# Mutating a nanobody against a Deinococcus PadR regulator

The target was a PadR family transcriptional regulator from an unclassified Deinococcus.

Target sequence: MRPTNNILKVLAILSRTPDANHYPLQLSKEAKVNIGTVYALLDRLEQGKYVSSALEDIDPKQAGRPQRRYYHISKEGRAYLNEHVGELRQMFSEVAYA

Starting nanobody, numbered sequentially along the chain: QVQLQESGGGLVQAGGSLRLSCAASGTISSDNLKGWYRQAPGKEREFVATITSRGRTEYADSVKGRFTISRDNAKNTVYLQMNSLKPEDTAVYYCAVYEFGDDLSSFDYDYWGQGTQVTVSS

Here is the predicted structure of the unmutated complex.
Amino acid sequence: MRPTNNILKVLAILSRTPDANHYPLQLSKEAKVNIGTVYALLDRLEQGKYVSSALEDIDPKQAGRPQRRYYHISKEGRAYLNEHVGELRQMFSEVAYA
Amino acid sequence: QVQLQESGGGLVQAGGSLRLSCAASGTISSDNLKGWYRQAPGKEREFVATITSRGRTEYADSVKGRFTISRDNAKNTVYLQMNSLKPEDTAVYYCAVYEFGDDLSSFDYDYWGQGTQVTVSS
Repeated sequence: MRPTNNILKVLAILSRTPDANHYPLQLSKEAKVNIGTVYALLDRLEQGKYVSSALEDIDPKQAGRPQRRYYHISKEGRAYLNEHVGELRQMFSEVAYA
Repeated sequence: QVQLQESGGGLVQAGGSLRLSCAASGTISSDNLKGWYRQAPGKEREFVATITSRGRTEYADSVKGRFTISRDNAKNTVYLQMNSLKPEDTAVYYCAVYEFGDDLSSFDYDYWGQGTQVTVSS
């Protein structure tokens, strides 16, 4: 899979906190990428096994909201990101500095 | 180059239904679908619904339970079934796809259709 700016932005956010559950709306806000694009990117990344996903383990009635799908970067995703680290630095200068 | 054509818009009374279609031409797979968006006069374009190549759907809260997105991969077409329409749903509806660039020196592109008008009268 060829690296692009939006792919690397999303992978970088996932990789910064690899143990946290990441949600498409949160990724959209942090990466400053349109939510529809984020859904498309995540689907392609999951097909390539660069990320994995699952539904939240919550009871929707008790939580007062529907279950959400969350994402984690995989080993393959981290390897891909590490290969392209230079482009990542340039893209992070465009996203909020953490 | 992807070309997108929305169709199925029109005038309908509140409580009515419409079905929008978005046909994509060219060599680009529907796997890059961003989804359906809409823009009312004087407002920003907002996300409505999307469906992934694996059939996962997501909706804006304002349309959940009333709108249903589906796709026909053989026809390279995406549909938006809009039920229980309200005057607030009046907008130009767009479909969009996301095309990845060839490499890091290329930028990703969004392709938008020309839109189809939906008008819901009370």

Nothing was measured in the laboratory: all structures and changes in binding are computed predictions.

## Variant 1

Tyr98→Phe, Phe100→Val, Phe107→Pro and Asp108→Glu, all in CDR3, made predicted binding stronger. The longer Glu108 kept hydrogen bonds to target Thr4 and Asn6 while also reaching Thr37 and Leu41. Val100 added target Ala40 to its contacts with Leu41 and Arg44, Phe98 traded target Thr37 and Leu41 for Gly36, and position 107 stayed peripheral. The pose also shifted, so no single mutation can take the credit. This became the parent sequence.

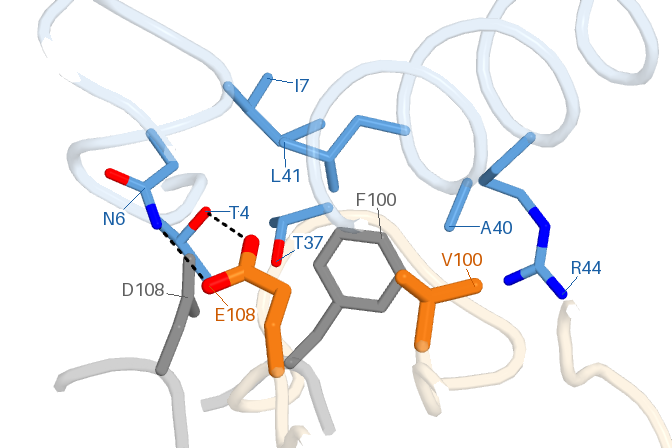
Asp108→Glu and Phe100→Val near target Thr4, Asn6 and Leu41, with old side chains gray, new ones orange and target residues blue. These views use one predicted model apiece and draw its polar contacts as dashes; the text follows the consensus of the predictions, so the two can differ.

## Variant 2

Predicted binding was weaker with Ser53→Leu in CDR2 plus Phe98→Met and Ser106→Thr in CDR3. Met98 touched target Thr37 instead of Gly36, while positions 53 and 106 still only grazed the surface. The binder's Tyr37 and Leu104 lost hydrogen bonds to the target backbone, which may explain the decline.

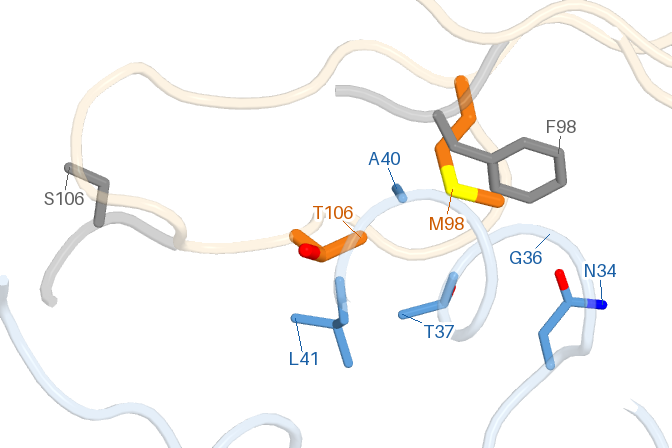
Phe98→Met and Ser106→Thr near target Gly36 and Thr37.

## Variant 3

Thr50→Glu in CDR2, with Asp102→Glu and Asp103→Ser in CDR3, left predicted binding far weaker, with no reliable pose. Thr50 had rested against target Tyr39, where a longer, charged side chain may fit poorly. Asp102 had made a backbone hydrogen bond with target Arg44, which Asp103 only brushed.

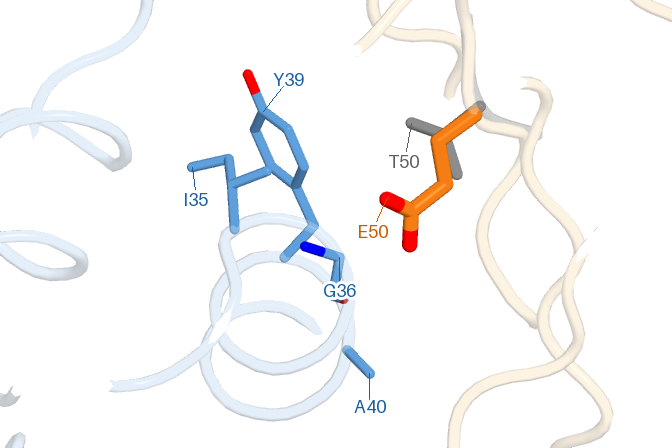
Thr50→Glu beside target Tyr39.

## Variant 4

Asp31→Arg in CDR1, Arg54→Tyr in CDR2, and Phe98→Tyr and Leu104→Gly in CDR3 gave much weaker predicted binding. The complex could not be modelled with confidence. Leu104 had nestled among target Arg44, Leu45, Tyr50 and Tyr80, so removing its hydrophobic side chain is a plausible cause, though not an isolated one.

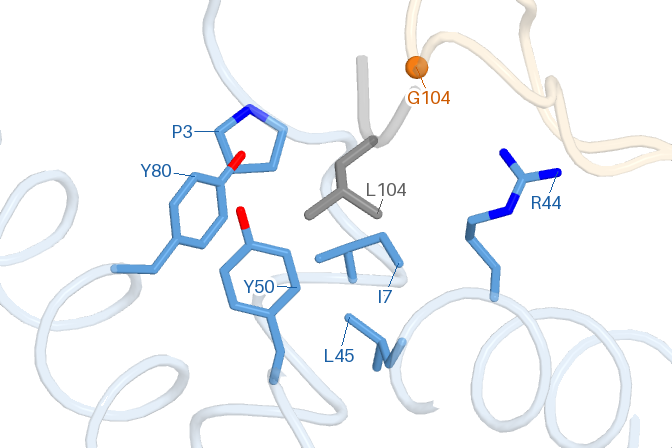
Leu104→Gly, overlaid on the parent pose, near target Leu45, Tyr50 and Tyr80.

## Variant 5

With Leu33→Phe in CDR1, Arg56→Val in CDR2, and Leu104→Met and Ser105→Thr in CDR3, predicted binding weakened. Val56 lost the arginine's salt bridge to target Glu46 and its packing against Arg69. Met104 stayed in the same pocket, exchanging target Arg44 for Ile7. Phe33 added contact with target Asp43 and Thr105 with target Arg2, apparently without making up the loss.

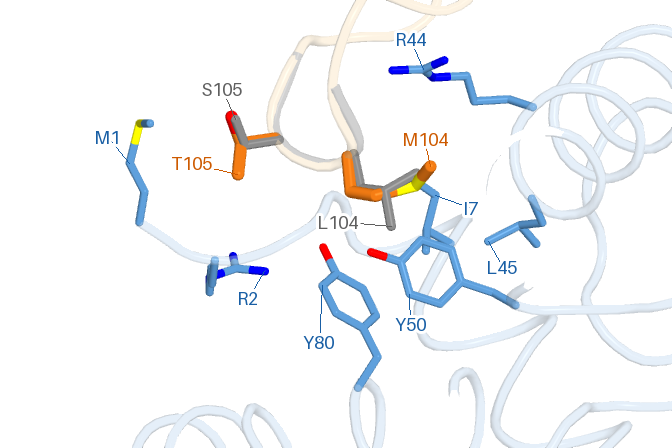
Leu104→Met and Ser105→Thr near target Met1, Ile7 and Tyr80.

## Variant 6

Asp31→Ile and Leu33→Ala in CDR1, together with Ser105→Gly in CDR3, strengthened predicted binding. Asp31 had sat close to the like-charged target Asp43; isoleucine presumably relieved that repulsion, and it packed against target Arg44. The smaller Ala33 still reached target Tyr39 and Ala40, while Gly105 merely skimmed the target's N-terminus. All three were carried into the new parent sequence.

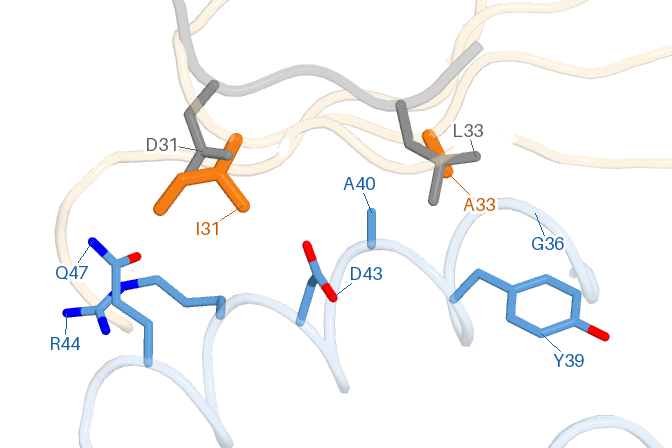
Asp31→Ile and Leu33→Ala near target Tyr39, Asp43 and Arg44.

## Variant 7

Two CDR3 reversions, Phe98→Tyr and Glu108→Asp, produced weaker predicted binding. Tyr98 kept its packing and added a hydrogen bond to target Asn34. Asp108, however, lost the hydrogen bond to target Thr4 and the contact with Leu41. Aspartate had reached Thr4 in the starting design, but seemed too short in this setting.

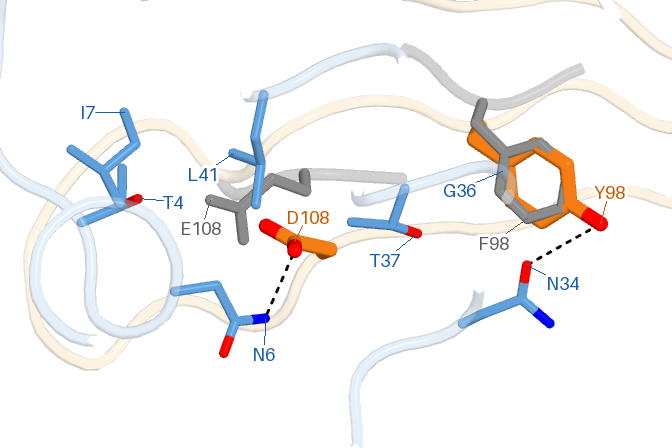
Glu108→Asp and Phe98→Tyr near target Thr4, Asn6 and Asn34.

## Variant 8

Arg56→Glu and Glu58→Val in CDR2, combined with Gly105→Asp and Glu108→Gln in CDR3, made predicted binding far weaker. Glu56 formed a salt bridge with target Arg69 but gave up the one to Glu46. Gln108 lost target Thr4 and Thr37, hinting that charge matters there as well as length. Val58 still touched target Tyr39, and Asp105 contributed little contact.

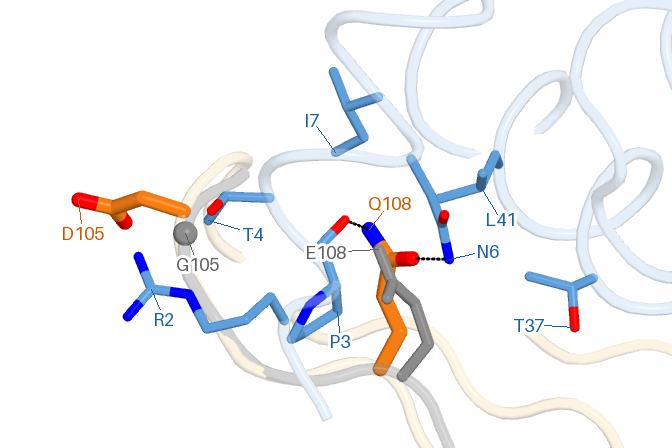
Glu108→Gln and Gly105→Asp near target Thr4 and Asn6.

## Variant 9

Predicted binding fell sharply with Arg56→Ser in CDR2 and Phe98→Trp and Val100→Tyr in CDR3. No trustworthy pose emerged. The larger rings may have crowded the target helix bearing Gly36, Thr37, Ala40 and Leu41, and serine could not replace the arginine's salt bridge to target Glu46.

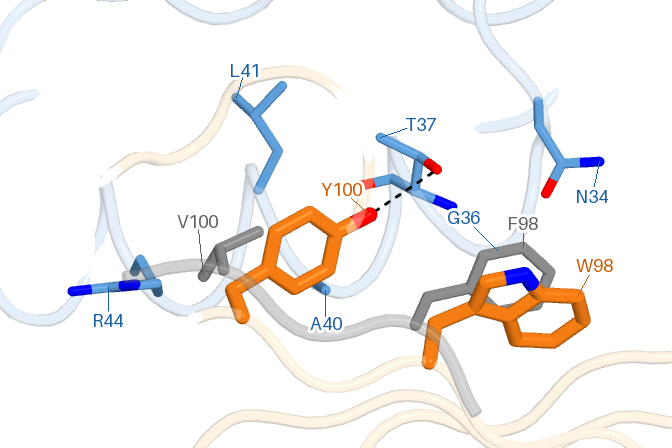
Val100→Tyr and Phe98→Trp near target Thr37, Ala40 and Leu41.

## Variant 10

Arg54→Tyr in CDR2 and Phe98→Gln in CDR3 left predicted binding about the same. Tyr54 lost the salt bridge to target Glu46 but still packed on Asp43. Gln98 hydrogen-bonded to target Asn34, and the binder's Arg56 gained a salt bridge to target Asp43, perhaps compensating. The parent sequence was retained.

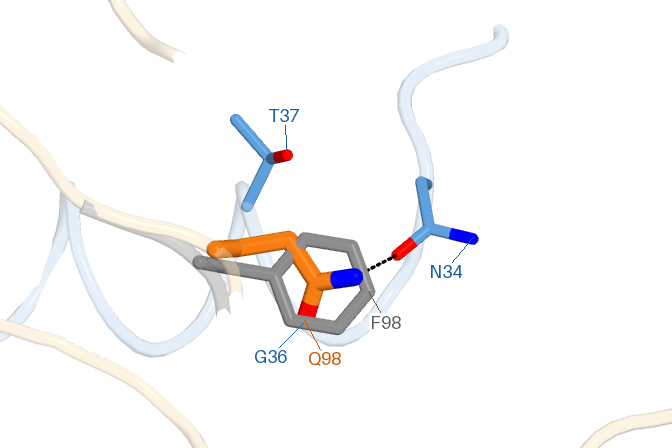
Phe98→Gln near target Asn34, Gly36 and Thr37.

## Variant 11

Restoring three starting residues, through Ile31→Asp in CDR1 and Val100→Phe and Glu108→Asp in CDR3, made predicted binding much weaker. Asp31 now formed a salt bridge with target Arg44, and Phe100 added contact with target Thr37. The losses probably outweighed these gains: Asp108 kept only its hydrogen bond to target Asn6, and the binder's Arg54 let go of target Glu46.

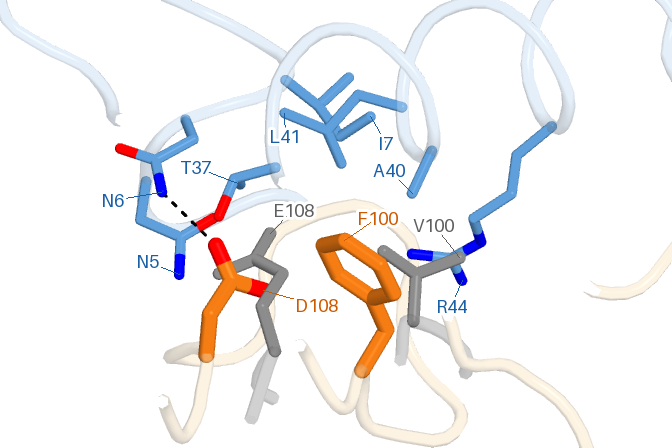
Glu108→Asp and Val100→Phe near target Asn6, Thr37 and Leu41.

## Variant 12

Arg56→Gly in CDR2 and Val100→Trp in CDR3 gave far weaker predicted binding and no dependable pose. Glycine removed the side chain that had paired with target Glu46. Tryptophan may have been too bulky for valine's place against target Ala40, Leu41 and Arg44.

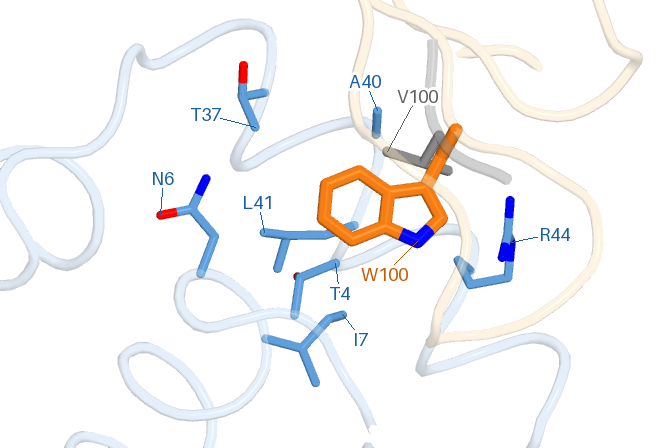
Val100→Trp near target Ala40, Leu41 and Arg44.

## Variant 13

Predicted binding grew stronger with Thr52→Val in CDR2 and Val100→Thr in CDR3. Both kept side-chain shape while changing polarity. Val52 gave up a hydrogen bond to target Asp43 but added packing on Tyr39, and Thr100 touched only target Leu41. The binder's Ser53 and Arg54 gained a hydrogen bond and a salt bridge, respectively, to target Asp43, which may account for the improvement. This became the parent sequence.

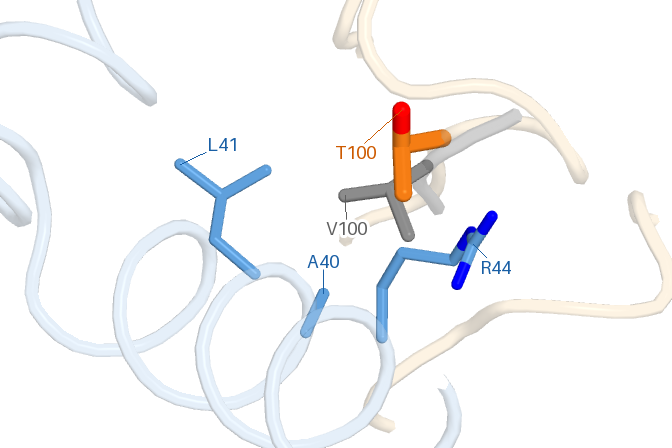
Val100→Thr near target Ala40, Leu41 and Arg44.

## Variant 14

Val52→Thr and Arg56→Trp in CDR2, with Thr100→Ile and Pro107→Lys in CDR3, greatly weakened predicted binding. Trp56 lay against target Glu46 and Arg69 but lost the salt bridge to Glu46 and a hydrogen bond to target Ser53, suggesting that packing could not replace them. Thr52 lost target Asp43, Ile100 added target Ala40, and Lys107 made no lasting contact.

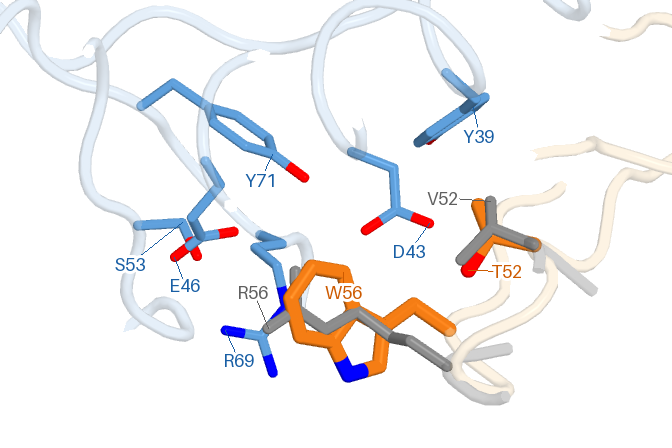
Arg56→Trp and Val52→Thr near target Tyr39, Glu46 and Arg69.

## Variant 15

For Arg54→Asp in CDR2 plus Gly101→Leu and Leu104→His in CDR3, predicted binding was far weaker and the pose uncertain. Aspartate replaced a partner of target Asp43 and Glu46 with a charge likely to repel both. Histidine probably suited leucine's largely hydrophobic pocket poorly, while Gly101 had only brushed target Arg44.

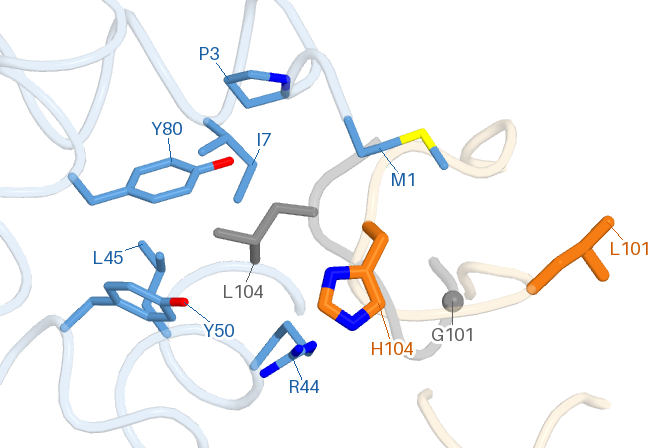
Leu104→His and Gly101→Leu, overlaid on the parent pose, near target Arg44, Leu45 and Tyr80.

## Variant 16

Arg56→His in CDR2, with Gly105→Ser and Glu108→Asp in CDR3, weakened predicted binding. His56 retained only packing against target Arg69, and Asp108 again missed target Thr4 and Leu41. Ser105 gained contact with target Met1, seemingly too little to offset these losses.

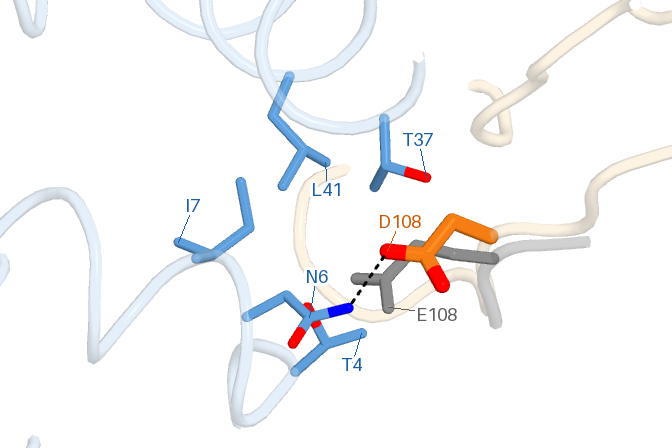
Glu108→Asp near target Thr4, Asn6 and Leu41.

## Variant 17

Ala33→Arg in CDR1, Thr50→Pro in CDR2 and Phe98→Tyr in CDR3 led to much weaker predicted binding, without a credible pose. Ala33 and Thr50 had both packed on target Tyr39. A long, charged arginine may not have fitted there, and proline may have distorted the binder's strand.

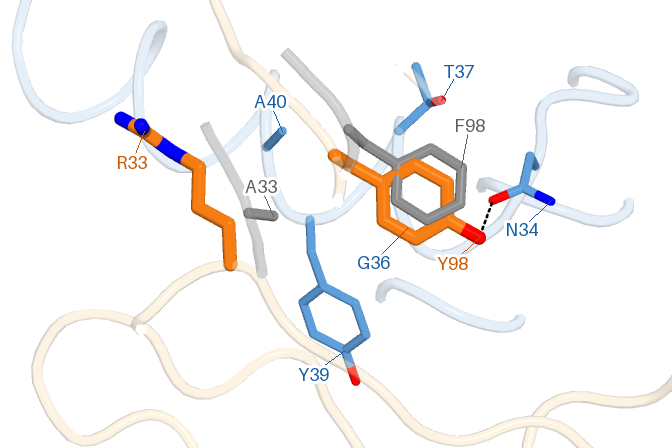
Phe98→Tyr and Ala33→Arg near target Asn34, Tyr39 and Ala40.

## Variant 18

Predicted binding was weaker with Ile31→Val in CDR1, Ser53→Tyr in CDR2, and Leu104→Ser and Glu108→Trp in CDR3. The smaller Val31 and Ser104 both lost stable contact with the target, while Tyr53 held target Asp43 through a backbone hydrogen bond. Trp108 packed on target Thr37, Ala40 and Leu41 but sacrificed the hydrogen bonds to Thr4 and Asn6.

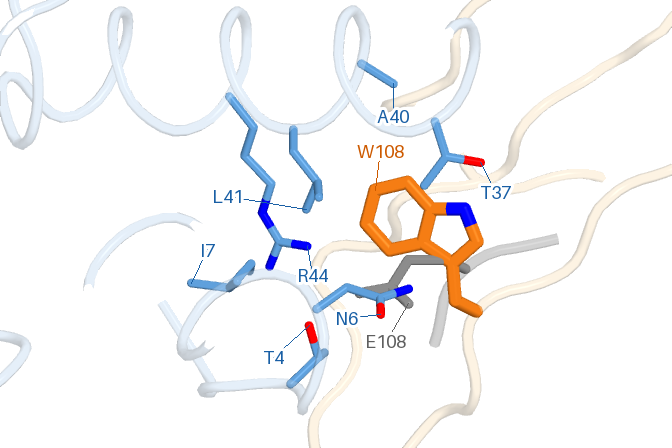
Glu108→Trp near target Thr4, Asn6, Thr37 and Leu41.

## What this target wants from a binder

The best design was variant 13, which also carried the mutations of variants 1 and 6. Its predicted binding was far stronger than the starting nanobody's, and its interface was modelled with confidence.

Final sequence: QVQLQESGGGLVQAGGSLRLSCAASGTISSINAKGWYRQAPGKEREFVATIVSRGRTEYADSVKGRFTISRDNAKNTVYLQMNSLKPEDTAVYYCAVFETGDDLGSPEYDYWGQGTQVTVSS

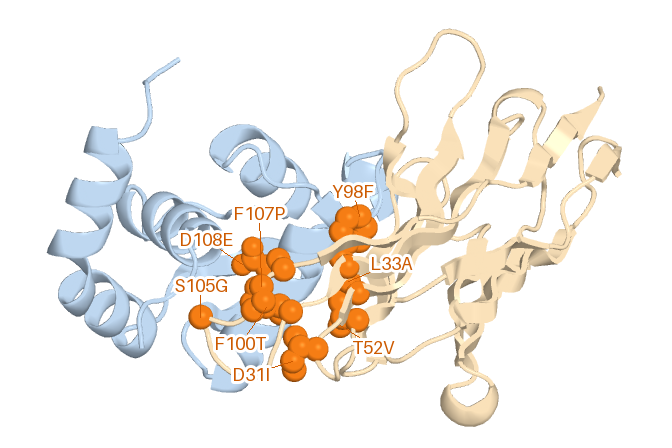
The final complex, with the target pale blue, the binder pale orange and side chains that differ from the start as orange spheres.

Because mutations always came in groups, each preference is an inference. In CDR3, the predictions favor leucine at 104, among target Arg44, Leu45, Tyr50 and Tyr80, and glutamate at 108, reaching target Thr4 and Asn6. They favor a small threonine or valine at 100 against target Leu41. Phenylalanine suited position 98, though glutamine appeared tolerable.

In CDR2, they favor positive charge facing target Asp43 and Glu46, especially Arg56, with Arg54 seemingly more replaceable. Compact, uncharged Ala33, Thr50 and Val52 join the framework's Phe47 around target Tyr39, and Ile31 covers target Arg44.

The predictions argue against aromatic rings at 100, small or polar residues at 104, acids at 31 or 54, and trading the polar contacts of Arg56 or Glu108 for bulk.